Client: A loop glutamate stands out at this site on a DUF59 domain-containing protein. How does my nanobody meet it?

The target: MSTEEEIRNVLKQCYDPEIPVNIVDLGLVYGIEVKDKKVQVKMTLTAPGCPLAGFIVKDVEKKLKAIPGVDEADVQLVWDPPWSPDRMSDNAKKTLGFTR

The starting nanobody: QVQLQESGGGLVQPGSSLRLSCAASGFTSDYYADHWVRQAPGKGPEWVSIIGSGNGIINYATSVKGRFSISRDNPSKTLYLQMNSLRPEDSAVYYCARLAFYRDPSGRWYMEHYRGQGTQVTVSS

The two are predicted to dock like this:
Amino acid sequence: MSTEEEIRNVLKQCYDPEIPVNIVDLGLVYGIEVKDKKVQVKMTLTAPGCPLAGFIVKDVEKKLKAIPGVDEADVQLVWDPPWSPDRMSDNAKKTLGFTR
Amino acid sequence: QVQLQESGGGLVQPGSSLRLSCAASGFTSDYYADHWVRQAPGKGPEWVSIIGSGNGIINYATSVKGRFSISRDNPSKTLYLQMNSLRPEDSAVYYCARLAFYRDPSGRWYMEHYRGQGTQVTVSS
């Protein structure tokens, strides 16, 4: 059985291959829902028209499906509420200059 | 128009040092992280090192830690990568890159990733 915590830990391993900050620390994950053996992740992207959006979505779905007990994984891209720097982890904020 | 332009690559022997430079121009955001990414023939891109715009947090990939040093000179808007004790496996095209955050007039944030054209580093035994 997968918990939200297990799902979130897997999502911390999801990167754009050229950007060394994972999607959880960037604050891109808006929600996780687990029902039976299905996982749904709501997430956003901040870059308009990002050509890597498909890569990131597929990587998340692949890694979630690899979890024992997960039969289906679905990533839903959402744009509301708008992403803001307040969603980043404290370390990501300091690295990117949003806090002093 | 924003631009990242790398220089300083070349052909060197194992054990040598090289210093890569990356000139940044046209950027208007104060919220960014600069980083180096390398790509060897037939391999995917590998991030190398990162330096943030904020408190200057620096990190390295384990494969280069202790040998490479990232720095930035803010007056000249230039990012550097000092590469020491070079090995043949360090041969790659090296790209400088910037992850930057902008606020549009409606107050929404967006993130953009920029990458230069690359400079070739070849370490030949």

Consultant: That is target E18, numbering each chain sequentially rather than by an antibody scheme. It forms a salt bridge with binder R115 and lies against binder V37, P45 and H113. All three CDRs also reach a second patch, target K94 to F98. Nothing here comes from an assay; structures and binding effects alike are a model's predictions.

Client: What does the candidate Y31M/L99V do?

Consultant: It ranks worse than the start. Binder Y31 in CDR1 originally rests on target G97 and F98, and L99 in CDR3 on target I19. The smaller side chains may fill less space, but the candidate cannot be placed reliably, and neither replacement can be singled out.

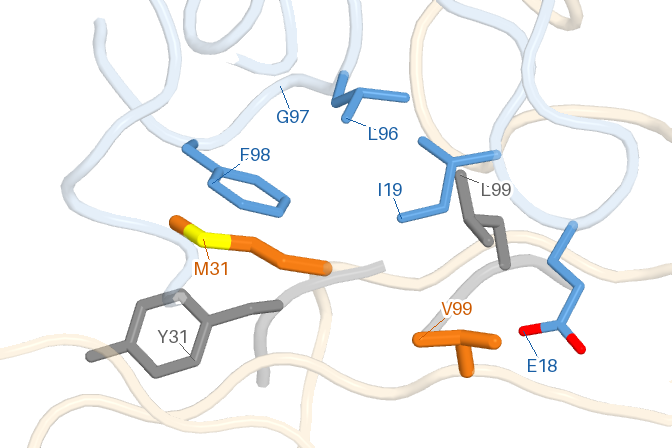
Y31M/L99V near target E18, I19 and L96 to F98, with old side chains gray, new ones orange and target residues blue. The close-ups each come from a single predicted structure, whose polar contacts are dashed; the text follows the consensus of the predictions, so the two can differ.

Client: And G52A, in CDR2?

Consultant: It is predicted to stabilize the complex and becomes the incumbent, the design to build on. Alanine only grazes target K94, T95 and G97, but the pose shifts. Binder W47 gains a backbone hydrogen bond with target P17, while binder H35 loses its bond to target E18. The methyl may act indirectly, by restricting the loop.

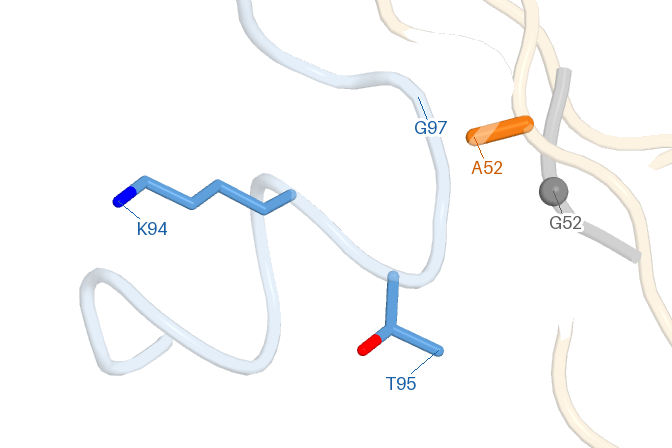
G52A beside target K94, T95 and G97.

Client: What about I57N in the same loop?

Consultant: It is predicted to weaken binding. Packing against target K94 gives way to a hydrogen bond with its backbone, the pose moves, and binder W47 loses its bond to target P17. A polar contact seems a poor substitute for isoleucine here.

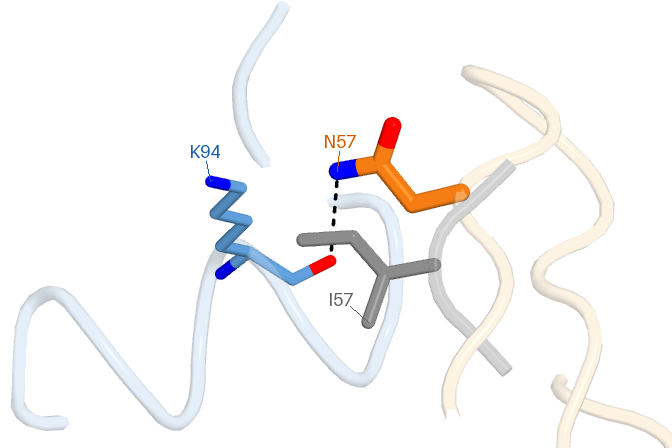
I57N beside target K94.

Client: How does Y32R/Y110T fare?

Consultant: It ranks about level, so the incumbent stays. Binder residue 32 bonds to target G97 through its backbone, which arginine preserves. Binder residue 110 only brushes target P85 either way.

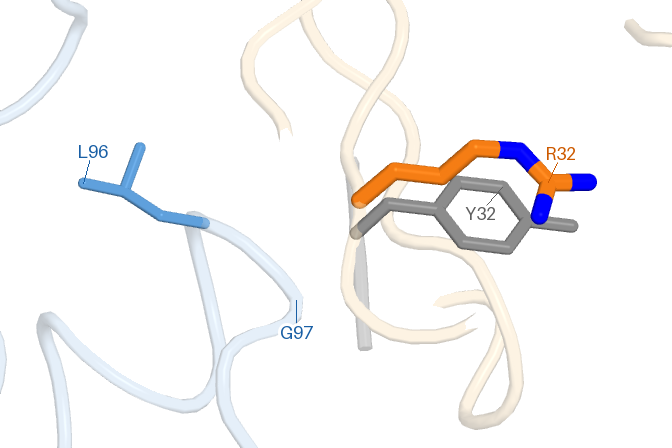
Y32R beside target L96 and G97.

Client: And N55Q, in CDR2?

Consultant: Predicted binding is essentially unchanged, and it is not kept. Asparagine hardly reaches target K94 and T99, and the longer glutamine finds no lasting partner, so there seems little to lose.

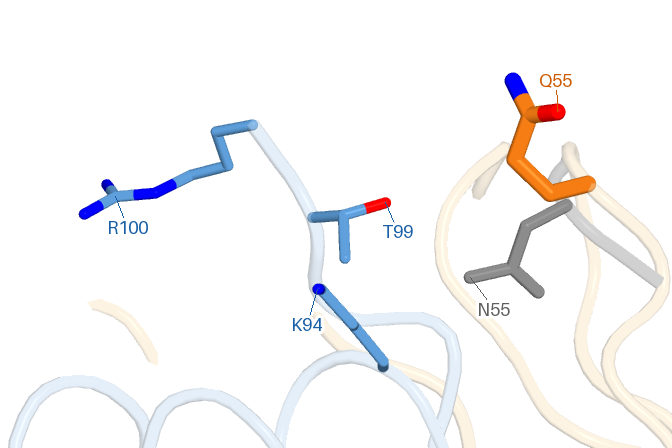
N55Q with target K94, T99 and R100.

Client: What happens with F101M, in CDR3?

Consultant: The modelled interface deteriorates. Phenylalanine spans target P85, M88, L96 and F98, whereas methionine keeps only P85 and F98. A broad, rigid ring probably fills this hydrophobic patch better than a flexible chain.

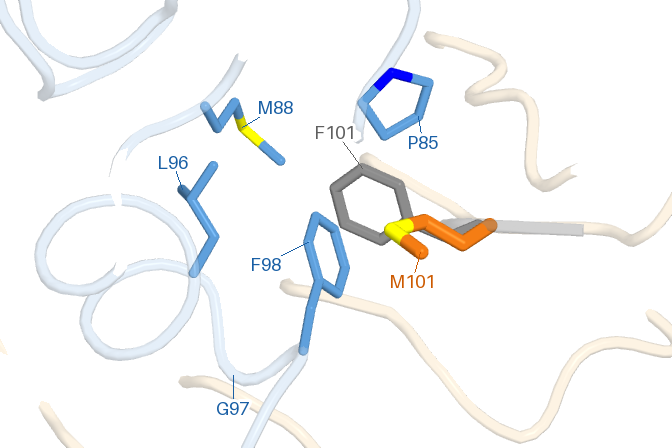
F101M among target P85, M88, L96 and F98.

Client: And W109K, also in CDR3?

Consultant: It is predicted to strengthen binding and joins G52A in the incumbent. Lysine retains tryptophan's contacts with target P85 and F98 and adds a salt bridge to target D86. Its hydrocarbon stem apparently supplies enough packing while its charged tip reaches the acid.

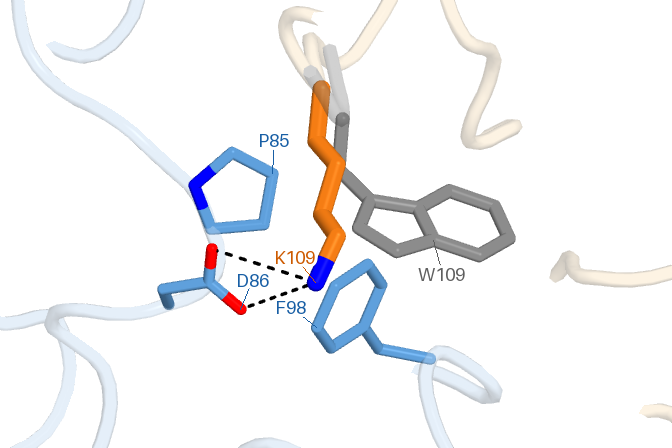
W109K with target P85, D86 and F98.

Client: What does E112Y/H113K do, further along that loop?

Consultant: It ranks far worse. Binder residue 112 has no stable contact either way. K113 trades histidine's packing on target E18 for salt bridges with target D16 and E18, but binder V37 and P45 leave E18, and binder Y32 loses its bond to target G97. Those losses may outweigh the bridges, though neither replacement is isolated.

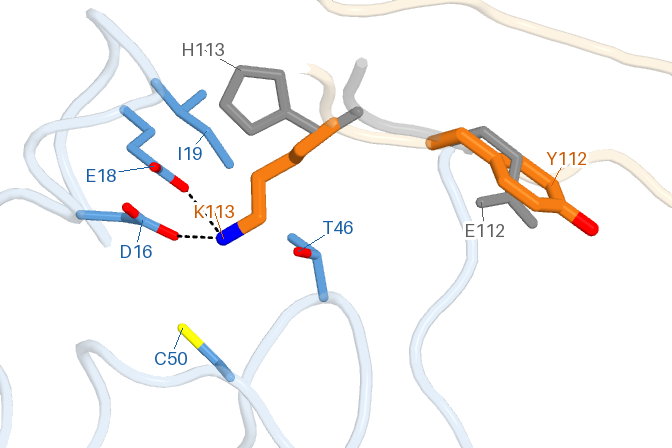
E112Y/H113K near target D16, E18 and I19.

Client: Suppose the pair is I57N/H113K?

Consultant: That candidate is less likely to bind, by the model. The same salt bridges appear, and binder N57 bonds to the backbone of target K94. Yet binder P45 again leaves target E18, and the bond to target G97 again disappears.

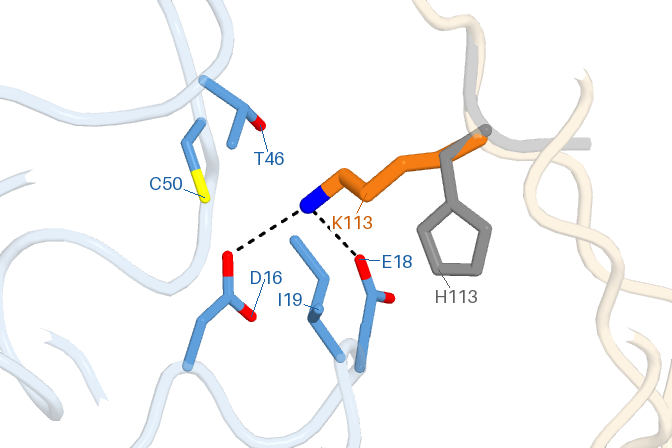
H113K near target D16, E18 and I19.

Client: And I57N alone, on the present incumbent?

Consultant: It is predicted to destabilize the complex greatly. Isoleucine now only skims target K94, and asparagine bonds to that backbone, but binder Y31, Y32 and P45 lose contacts, suggesting an indirect cost. The previous setback therefore cannot simply be blamed on H113K.

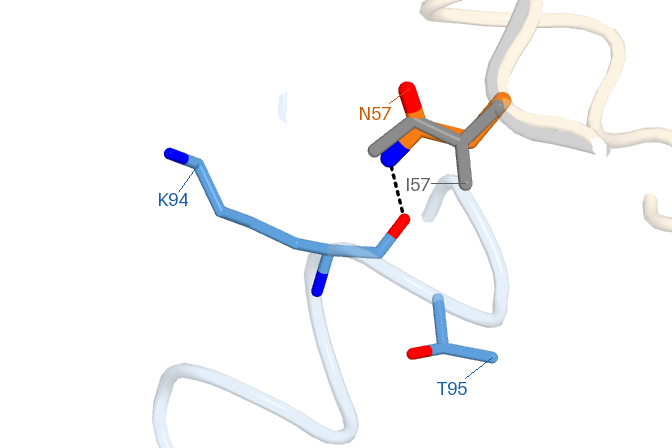
I57N beside target K94 and T95.

Client: What about Y31L/G54W?

Consultant: It ranks far worse. In the incumbent, binder Y31 leans on target R100, which binder G54 just reaches. Losing the ring or crowding CDR2 with tryptophan could matter, but there is no dependable pose to tell us.

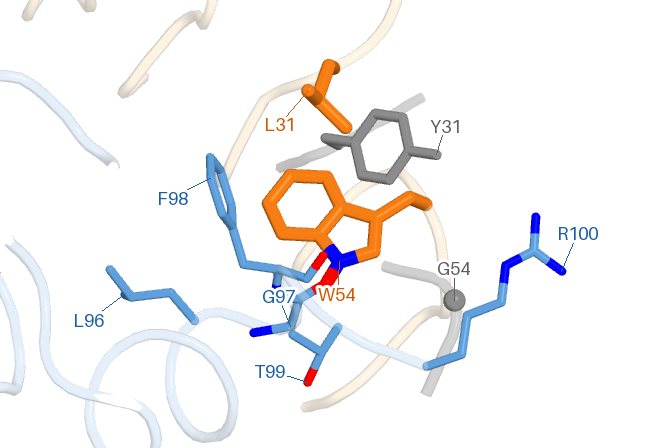
Y31L/G54W with target L96 to R100.

Client: And A33W, in CDR1?

Consultant: By the model, it is far less likely to bind. Alanine sits against target L96, and their backbones share a hydrogen bond. Tryptophan yields no trustworthy placement, probably because it is too large for so close an approach.

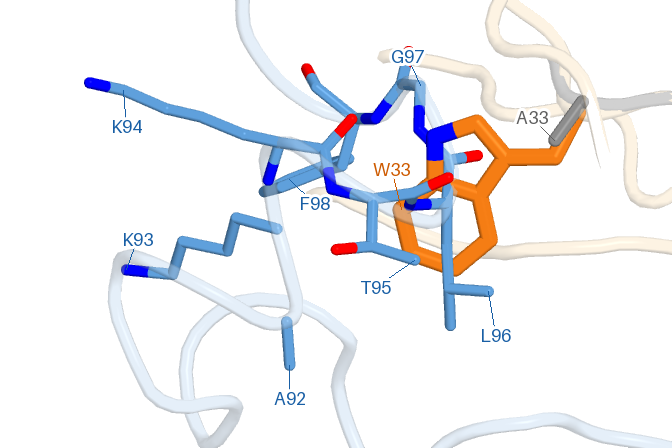
A33W laid onto the earlier design's pose, beside target A92 to F98.

Client: How about A33S/N59T?

Consultant: The modelled interface improves, and both replacements enter the incumbent. Serine keeps alanine's contacts and adds a hydrogen bond to the backbone of target L96. Binder residue 59 gives up a faint contact with target T95, while binder I50 settles against target T95 and L96. This pair alone cannot apportion the credit.

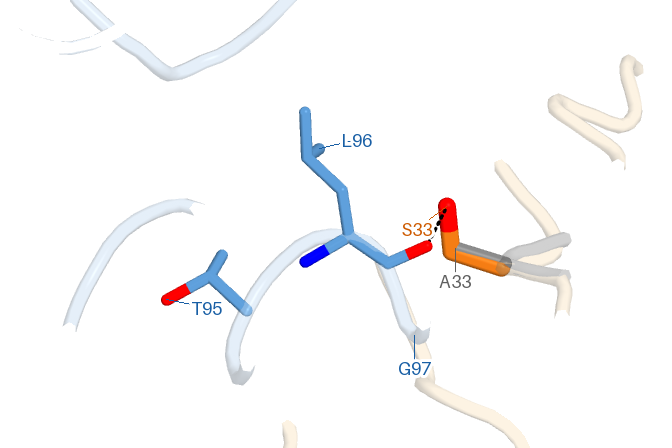
A33S beside target T95, L96 and G97.

Client: What does S33A do, with T59 retained?

Consultant: It is predicted to weaken binding. Alanine still touches target L96, but both hydrogen bonds go, along with binder I50's new packing. This isolates a contribution from serine, whose small hydroxyl seems to suit the nearby target backbone.

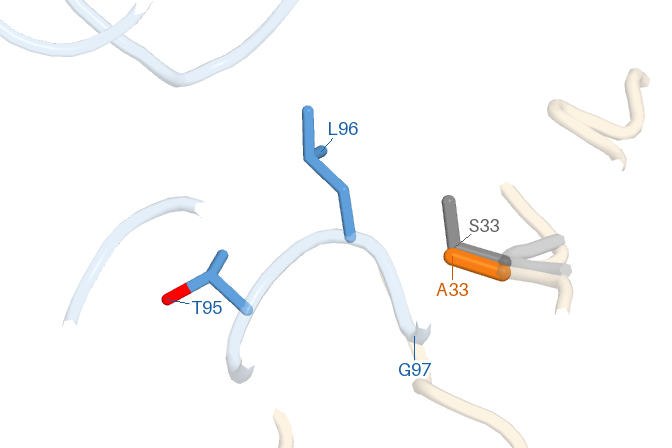
S33A beside target T95, L96 and G97.

Client: And Y32S, next door?

Consultant: The modelled interface deteriorates sharply. The backbone bond to target G97 is lost, as is the backbone pairing of binder S33 with target L96. Since arginine preserves the G97 bond in Y32R/Y110T, a large side chain may support CDR1 without needing to be aromatic.

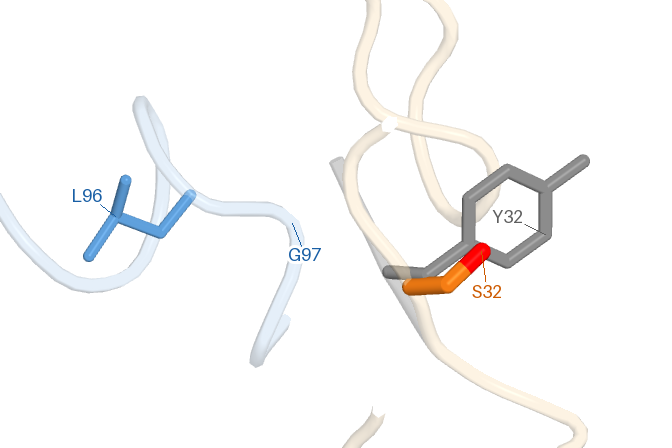
Y32S beside target L96 and G97.

Client: What about M111Y, in CDR3?

Consultant: It ranks far worse. Tyrosine keeps methionine's packing against target T46 and W83 and adds a hydrogen bond to T46. However, binder I50 loses target T95 and L96, and binder L99 loses target I19. The rigid ring may prop those surfaces apart.

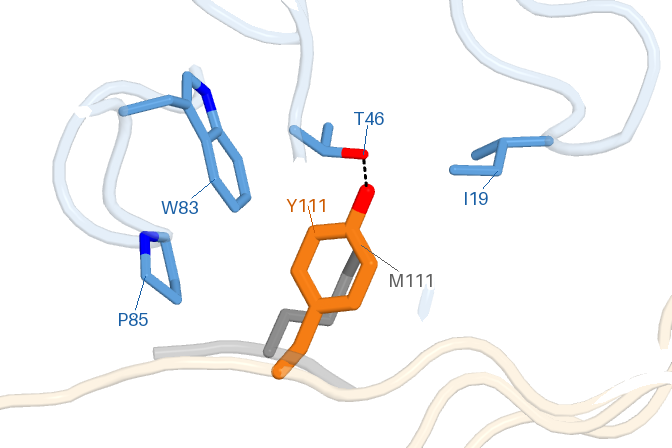
M111Y among target I19, T46, W83 and P85.

Client: Which design comes out best overall?

Consultant: The one carrying A33S/G52A/N59T/W109K. It ranks far better than the start, and its interface is predicted with confidence.

Its sequence: QVQLQESGGGLVQPGSSLRLSCAASGFTSDYYSDHWVRQAPGKGPEWVSIIASGNGIITYATSVKGRFSISRDNPSKTLYLQMNSLRPEDSAVYYCARLAFYRDPSGRKYMEHYRGQGTQVTVSS

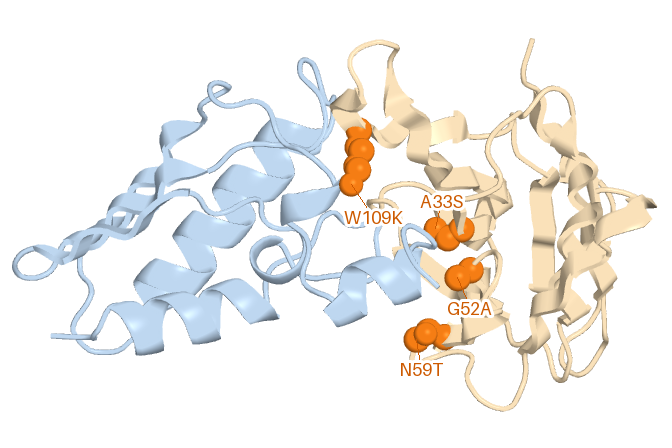
The final complex, with the target pale blue, the binder pale orange and the side chains of A33S/G52A/N59T/W109K as orange spheres.

Client: So what does this target want from a binder?

Consultant: The predictions favor enclosing target P17 to P20 with binder V37, P45, W47, I50, L99 and H113, while positively charged R115 pairs with target E18. In CDR3, they favor an aromatic ring at 101 for the hydrophobic patch, lysine at 109 for target D86, and flexible methionine at 111.

Along target K94 to G97, they prefer a binder with a large side chain at 32, a small hydroxyl at 33, alanine over glycine at 52 and isoleucine over asparagine at 57.

They argue against bulk at binder position 33, serine at 32, methionine at 101 and tyrosine at 111. A new hydrogen bond or salt bridge is not enough in itself: several candidates gain one, lose contacts elsewhere and rank worse.